The starting design is an 80-residue minibinder that lays two helices against a bacterial methylated-DNA-[protein]-cysteine S-methyltransferase DNA binding domain-containing protein. All structures here are computed rather than measured, so every effect on binding is a prediction.

Target sequence: MNDFFEQVYAIVGKIPYGKVVSYGEISWMLGRPRSAREVGRAMRFCPEKLPCHRVVRADGSITGDSHAEVRKILLENEGITFLPGGRVDMKTHRWSG

Starting design: DEEEILKLIEEYEKELLKKFGKVFKKKIEKVFKFIKEQIEKYLEEQDEKAVRKLLRKIMKRLRKFFKKKQRKYLRRKRRQ

The predicted pose of the binder on its target:
């Protein structure tokens, strides 16, 4: 068990319905602004009961095969809008913590 | 009813496994595990009618996704 990973998951659990946050924003919230890659690594093991789908890339893109398709629908169901080209409208839906 | 929603998810998974499972069995199983876990959370907060609508949207997207993926796979095999 990694203490940094647990800190990431604590933040993920707080992301409100209808809001998104980037990996880099999570690293900044933890006081470790250069740790976005480590946040991404933590998200590989994100507990399924947490709203892991609300963590996206800084440009609003969501990658990952069939899981990405499901995540886009879940976000859309929460009222999140997408820009032309399929990226989340980060300006509108970003959670500032 | 949560039990009926979970049964519906299982029937949707069976549909995709029948159509695409020869090549994509593990991918289908993994994404349906994810769907089941997400839908259980939504059932706690939203009514059954809204959750059924969400599931229909997910299935429409997944049918298109796996159909495209299978077509791409078959085109590649024909070139060999």
């Amino acid at each position: 068990m990694n203490d940094f990973f647990e800190q990431v998951y604590a933040i993920v659990g707080k992301i409100p319905y209808g809001k998104v946050v980037s990996y880099g924003e999570i690293s900044w919230m933890l006081g470790r602004p250069r740790s976005a890659r480590e946040v991404g690594r933590a998200m590989r093991f994100c507990p399924e009961k947490l709203p892991c789908h609300r963590v996206v890339r800084a440009d609003g893109s969501i990658t990952g095969d069939s899981h990405a398709e499901v995540r886009k629908i879940l976000l859309e169901n929460e009222g999140i809008t997408f820009l032309p080209g399929g990226r989340v409208d980060m300006k509108t839906h970003r959670w500032s913590g | 009813d949560e039990e009926e929603i979970l049964k519906l998810i299982e029937e949707y998974e069976k549909e995709l496994l029948k159509k695409f499972g020869k090549v994509f069995k593990k991918k289908i199983e993994k994404v349906f595990k994810f769907i089941k876990e997400q839908i259980e959370k939504y059932l706690e907060e939203q009514d059954e009618k809204a959750v059924r609508k969400l599931l229909r949207k997910i299935m429409k997207r997944l049918r298109k996704f796996f159909k495209k993926k299978q077509r791409k796979y078959l085109r590649r095999k024909r070139r060999q």

The binder sits mainly along the target helix that runs from S66 to N77. Binder residues F34, I35, L54, I58 and L62 cover a hydrophobic patch formed by target V70, I73 and L74. At one end of the site, binder K27 and K69 form salt bridges with target D65, and binder R61 pairs with target E69. To the side, binder E37 and K41 meet the target loop from E48 to L50. Each mutant is compared with its parent, the best design up to that point.

There is reason to expect that F65R weakens binding. The binder's phenylalanine lies against target D65, S66 and E69, whereas arginine offers only a salt bridge to D65. Binder R61 also stops resting against target E69, although binder K30 gains contact with target H67. The new charge pair seems a poor exchange for the surface that the ring covers.

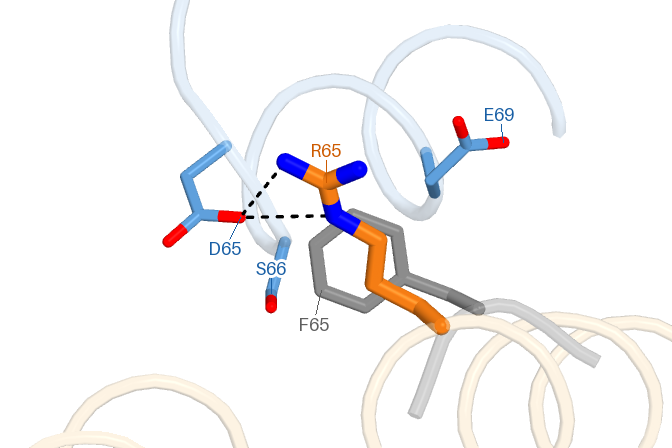
F65R beside target D65, S66 and E69, with the old side chain in gray, the new one in orange and target residues in blue. Only one of the repeated predictions is pictured each time, with dashes for its possible hydrogen bonds; the text counts only contacts that most of the models share.

The mutant bearing F34N, Q46V, L54I and L62Y is predicted to stick far worse than the parent. The original residues at 34, 54 and 62 cover target V70 and L74 between them, and binder Q46 hydrogen-bonds to target Y17. The mutant cannot be placed reliably on the target. Disruption of the hydrophobic contact is plausible, but no single mutation can be blamed.

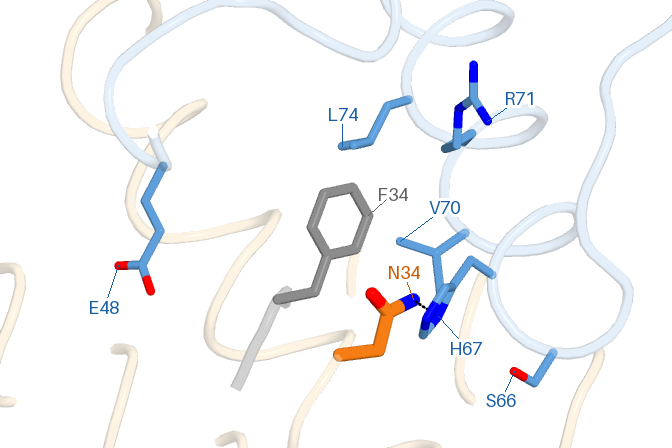
F34N with target H67, V70, R71 and L74.

I58E yields a far looser binder in the prediction, with no dependable bound arrangement. The parent's isoleucine rests on target V70 and I73. Glutamate would have to shed water to lie against these nonpolar side chains, which probably accounts for the loss.

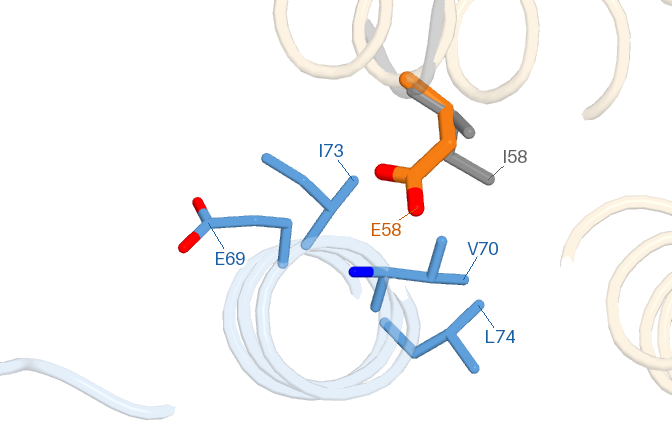
I58E, laid onto the parent's pose, with target E69, V70, I73 and L74.

F65Y is expected to make binding neither stronger nor weaker, and the parent is kept. Tyrosine preserves the ring's contacts with target D65, S66 and E69 and adds a hydrogen bond to the S66 backbone. Binder K27 and K69 lose their salt bridges to target D65, which may cancel that gain.

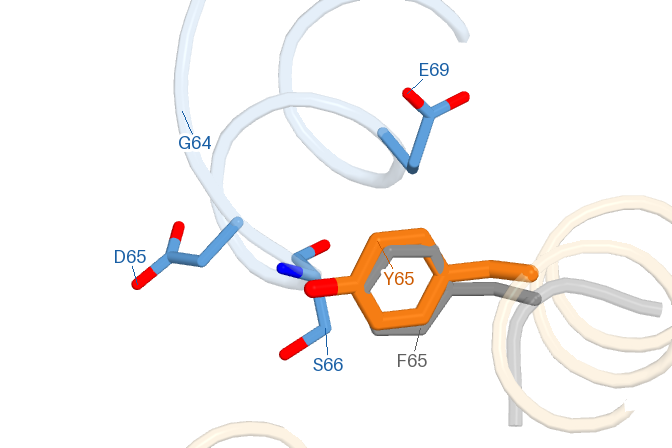
F65Y with target G64, D65, S66 and E69.

The binder bearing R61Y is modelled as sticking worse than the parent. Tyrosine still touches target E69 but gives up arginine's salt bridge to it and its contact with target I73. The binder's first helix gains contacts with target E48 and H53 while losing others with D65, S66 and V70, so the cost may lie partly in how the bulky ring reseats the binder.

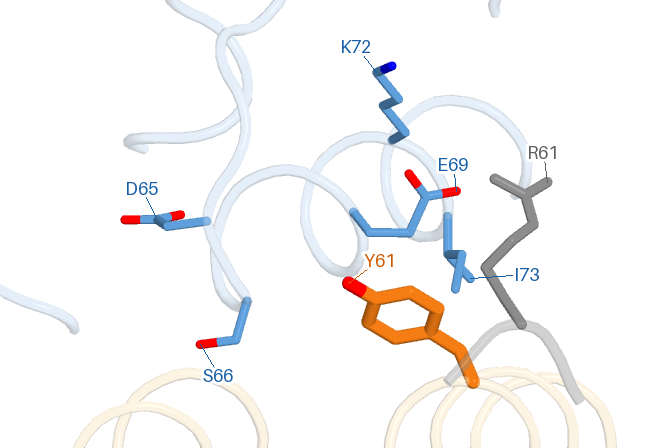
R61Y with target E69, K72 and I73.

E37I, applied to the starting design, yields a tighter predicted binder, which becomes the parent. The binder's glutamate sits close to target E48, placing like charges together. Isoleucine keeps the contact without the charge, and the likely relief of repulsion appears to outweigh a lost salt bridge between binder K69 and target D65.

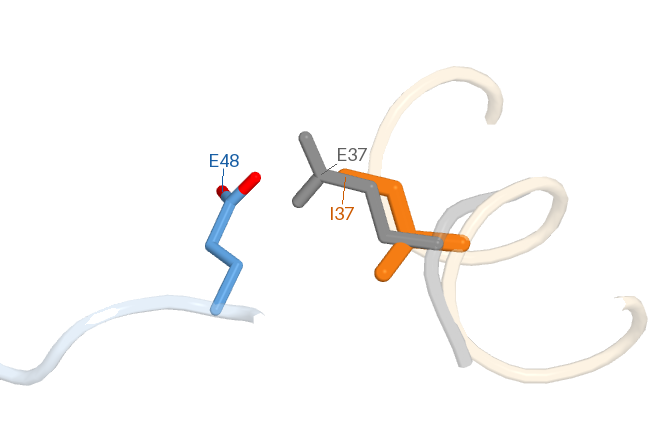
E37I with target E48.

There is reason to expect that K57R leaves binding about where it is. The lysine only grazes target I73, while arginine settles against it and forms a salt bridge with target E76. Exposed charge pairs often add little because water competes for both partners, which may be the case here. The mutation is not kept.

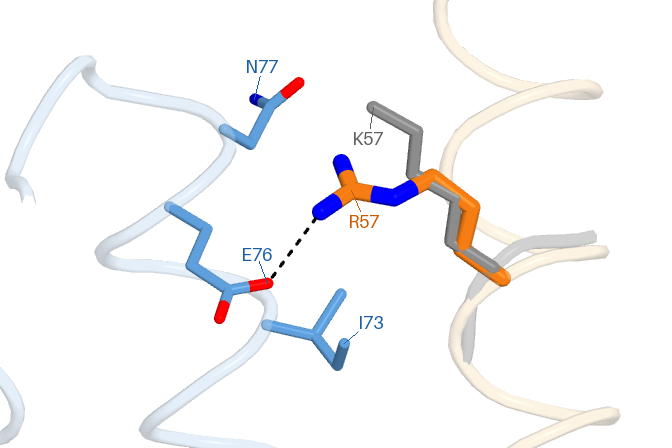
K57R with target I73, E76 and N77.

With V31A, F34Y, Q46Y and R61L, the binder is predicted to hold the target far less well than the parent, and its position becomes uncertain. Alanine shortens a side chain that touches target S66 and H67, and leucine cannot reproduce the salt bridge to target E69. The tyrosines add bulk where the parent meets the target's helix and Y17. These effects cannot be separated.

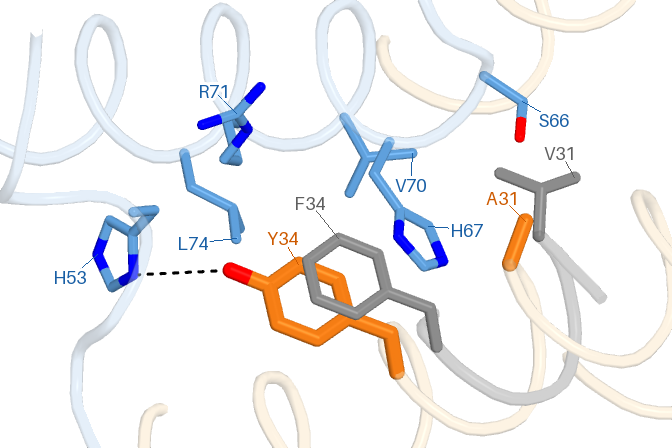
F34Y and V31A with target S66, H67, V70, R71 and L74.

Together, K19E, F34Y, K57R and R61A yield a binder computed to be about equivalent to the parent, which stays. Binder position 19 makes no lasting target contact, and Y34 keeps the ring against target H67, V70, R71 and L74. Binder A61 touches target I73 but loses E69, while binder R57 gains I73 and a salt bridge to target E76. One charge pair may be standing in for the other.

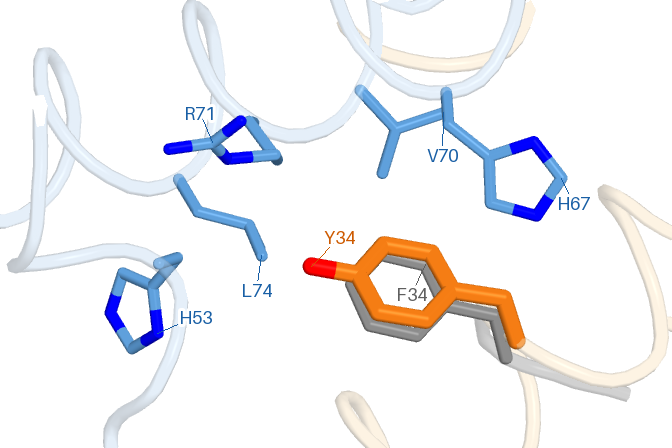
F34Y with target H53, H67, V70, R71 and L74.

L54H is expected to make binding much weaker. The parent's leucine lies against target L74 and N77, and the mutant has no well-defined placement. A rigid, polar imidazole probably fits this end of the hydrophobic patch less well than an aliphatic side chain does.

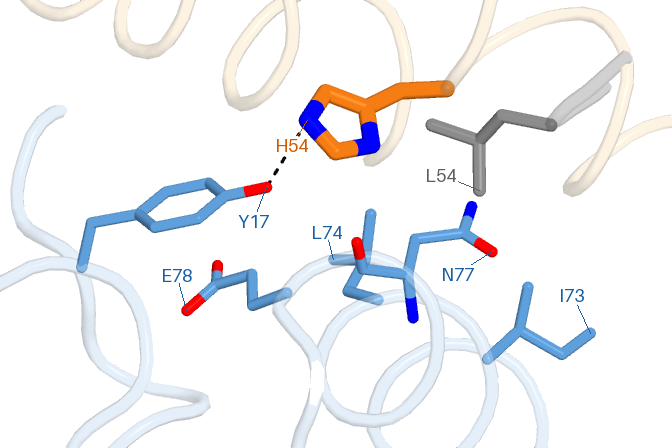
L54H with target Y17, I73, L74, N77 and E78.

The binder bearing K27E is predicted to stick better than the parent, and the mutation is carried forward alongside E37I. The lysine's salt bridge to target D65 is lost, and glutamate brings a like charge near that residue. In return it nestles against target S66 and hydrogen-bonds to both its side chain and its backbone. S66 begins a target helix, where free backbone NH groups commonly welcome a carboxylate, so these bonds may outweigh the repulsion.

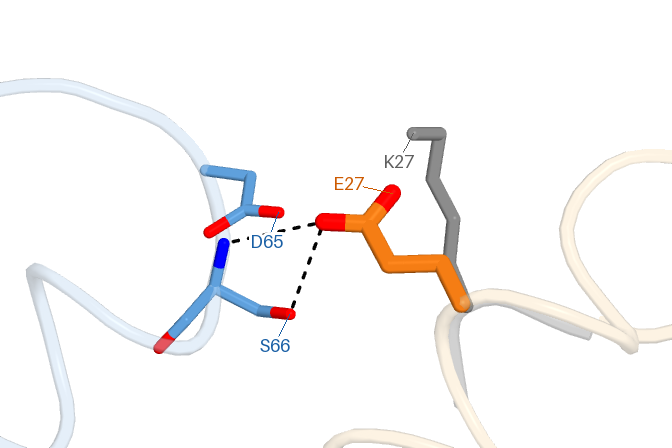
K27E with target D65 and S66.

K60R yields a binder of about the same predicted affinity and is not retained. Neither side chain engages the target steadily. Hydrogen bonds from binder K41 to the target K49 backbone and from binder Q46 to target Y17 disappear at no evident cost.

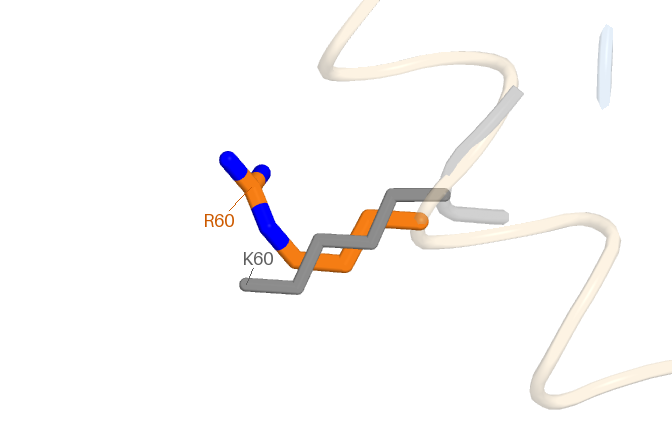
K60R, with no target residue near enough to be drawn.

There is reason to expect that F34E neither strengthens nor weakens binding, so the parent stands. Glutamate gives up the ring's contacts with target V70 and L74, but hydrogen-bonds to target H67 and forms a salt bridge with target R71. Among other shifts, binder V31 picks up target V70 and binder L54 leaves target L74. Position 34 apparently borders both nonpolar and polar surface and can make use of either.

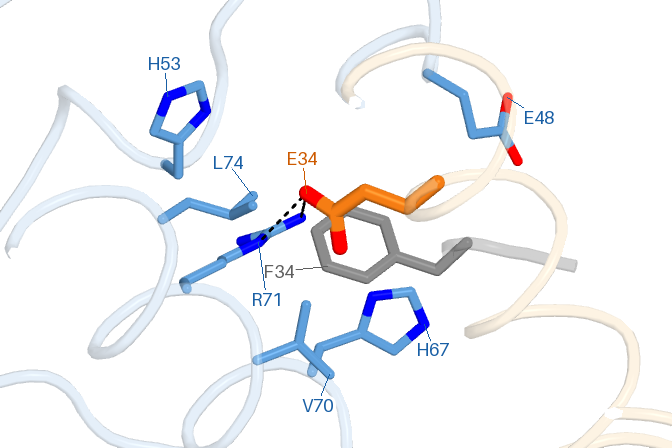
F34E with target H67, V70, R71 and L74.

The K30E mutant is modelled as sticking about as well as the parent and is set aside. Lysine and glutamate alike only brush target H67, probably too lightly for the charge reversal to matter.

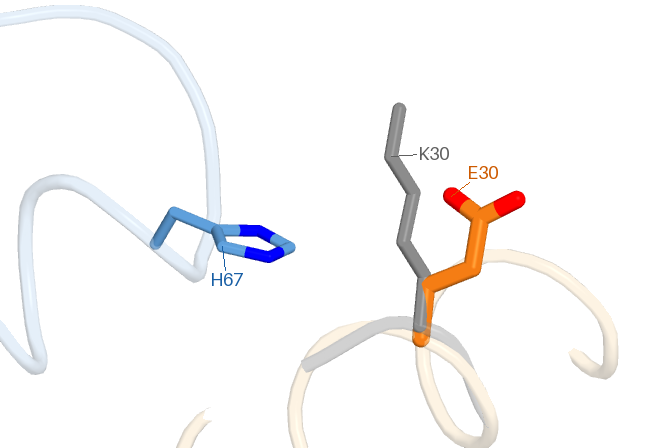
K30E with target H67.

F66D yields a looser binder in the prediction. Phenylalanine leans on target S66, which the short aspartate scarcely reaches. Binder L54 and R61 also lose close contact with target L74 and E69, respectively, although binder V31 gains target V70. The loss of ring surface is a likely cause, perhaps compounded by extra negative charge at an acidic end of the site.

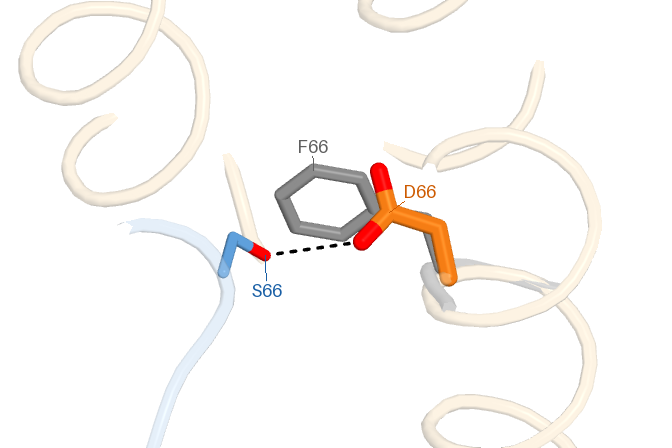
F66D with target S66.

The combination of K26R, F34Y, Q46H and F65H is expected to strengthen binding, and all four mutations pass into the parent. Binder R26 has no stable target contact, Y34 keeps the contacts of phenylalanine, and H46 only skims target Y17, to which glutamine hydrogen-bonds. Binder H65 holds a ring against target D65, S66 and E69 and adds a hydrogen bond to the S66 backbone. Binder Y42 meanwhile leaves target L74 and E78 to hydrogen-bond with N77. The new bonds may contribute, but the gain cannot be assigned to one mutation.

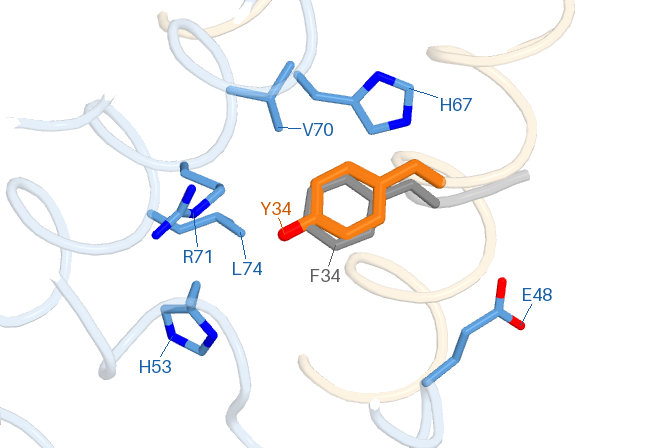
F34Y with target E48, H53, H67, V70, R71 and L74.

The binder bearing E27Y, I37R, L54Q and H65Y is predicted to stick far worse than the parent, and no trustworthy complex emerges. The mutations remove the carboxylate that bonds to target S66, put a long cation beside target E48, make the leucine next to target N77 polar, and enlarge the ring near target D65. L54Q recalls the result with L54H, though its share of the loss is unknown.

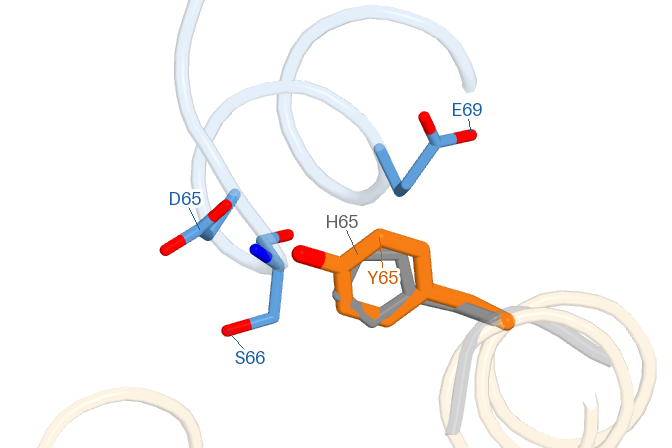
H65Y, laid onto the parent's pose, with target D65, S66 and E69.

Applied together, V31T, Y34H, H46M and R61M yield a far looser predicted binder. Binder T31 hydrogen-bonds to target S66 but loses H67, and binder H34 bonds to target E48 but leaves R71 and L74. Binder M46 reaches target N77, while binder M61 lies along target E69, V70 and I73 without a salt bridge. Binder L62 and H65 also part from target V70 and E69, respectively. The new bonds seem not to repay the losses along the target helix, although the contacts do not fully explain so large a drop.

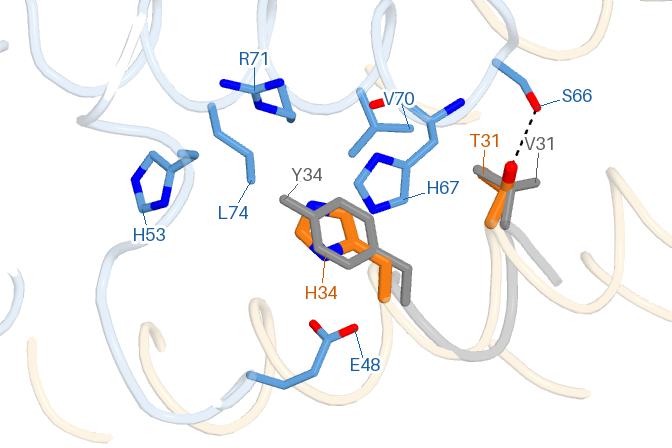
Y34H and V31T with target E48, S66, H67, V70, R71 and L74.

K68R is expected to leave binding much as it is, and the parent is kept. Neither lysine nor arginine maintains a contact with the target, and the charge is unchanged.

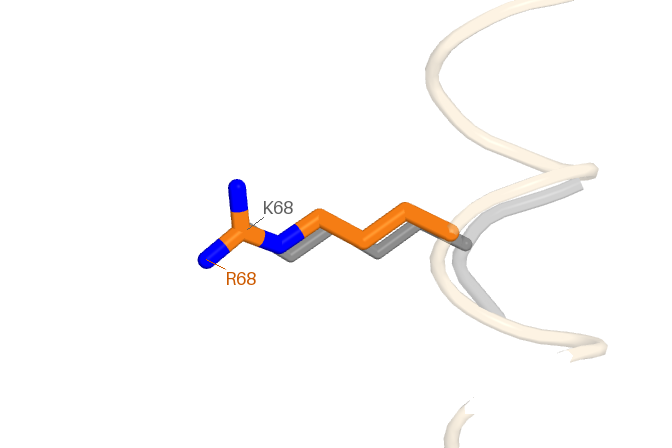
K68R, with no target residue within drawing distance.

The best design overall carries E37I, K27E and the jointly introduced K26R, F34Y, Q46H and F65H. It is predicted to bind far better than the starting design, and its interface is modelled with confidence.

Final design: DEEEILKLIEEYEKELLKKFGKVFKREIEKVFKYIKIQIEKYLEEHDEKAVRKLLRKIMKRLRKHFKKKQRKYLRRKRRQ

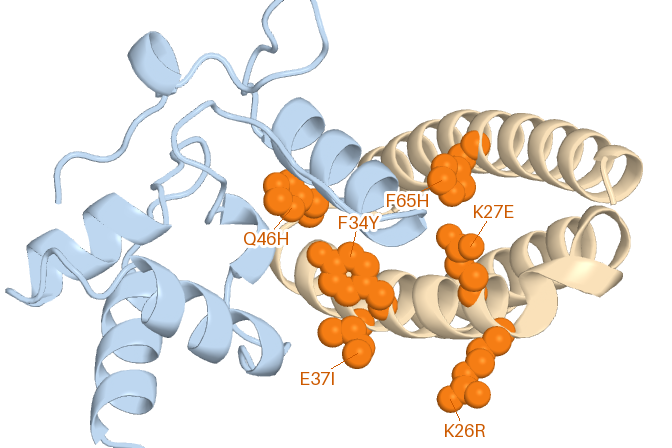
The final complex, with the target in pale blue, the binder in pale orange and the side chains that differ from the start as orange spheres.

The predictions favor a binder that covers the target helix around V70, I73 and L74 with nonpolar side chains, supplied here by binder I35, L54, I58 and L62. The most damaging single mutations put histidine at 54 or glutamate at 58. Binder position 34 is more adaptable, accepting phenylalanine or tyrosine across the patch, or a glutamate that engages target H67 and R71. Asparagine and histidine appear there only in poorly faring combinations.

Around target D65 and S66, the predictions favor rings at binder positions 65 and 66 and a glutamate at 27 that hydrogen-bonds to target S66. At both 27 and 65, a basic residue paired with target D65 fares worse than these choices. Beside target E48, binder position 37 does better with isoleucine than with an acid. Binder R61 suits target E69 and I73, although alanine is tolerated in a combination that includes K57R, and the single mutations tried at binder positions 30, 57, 60 and 68 make little difference. The changes to avoid are polar side chains at 54 and 58, an acid at 37, tyrosine at 61, and the exchange of the ring at 65 or 66 for a charged, nonaromatic side chain.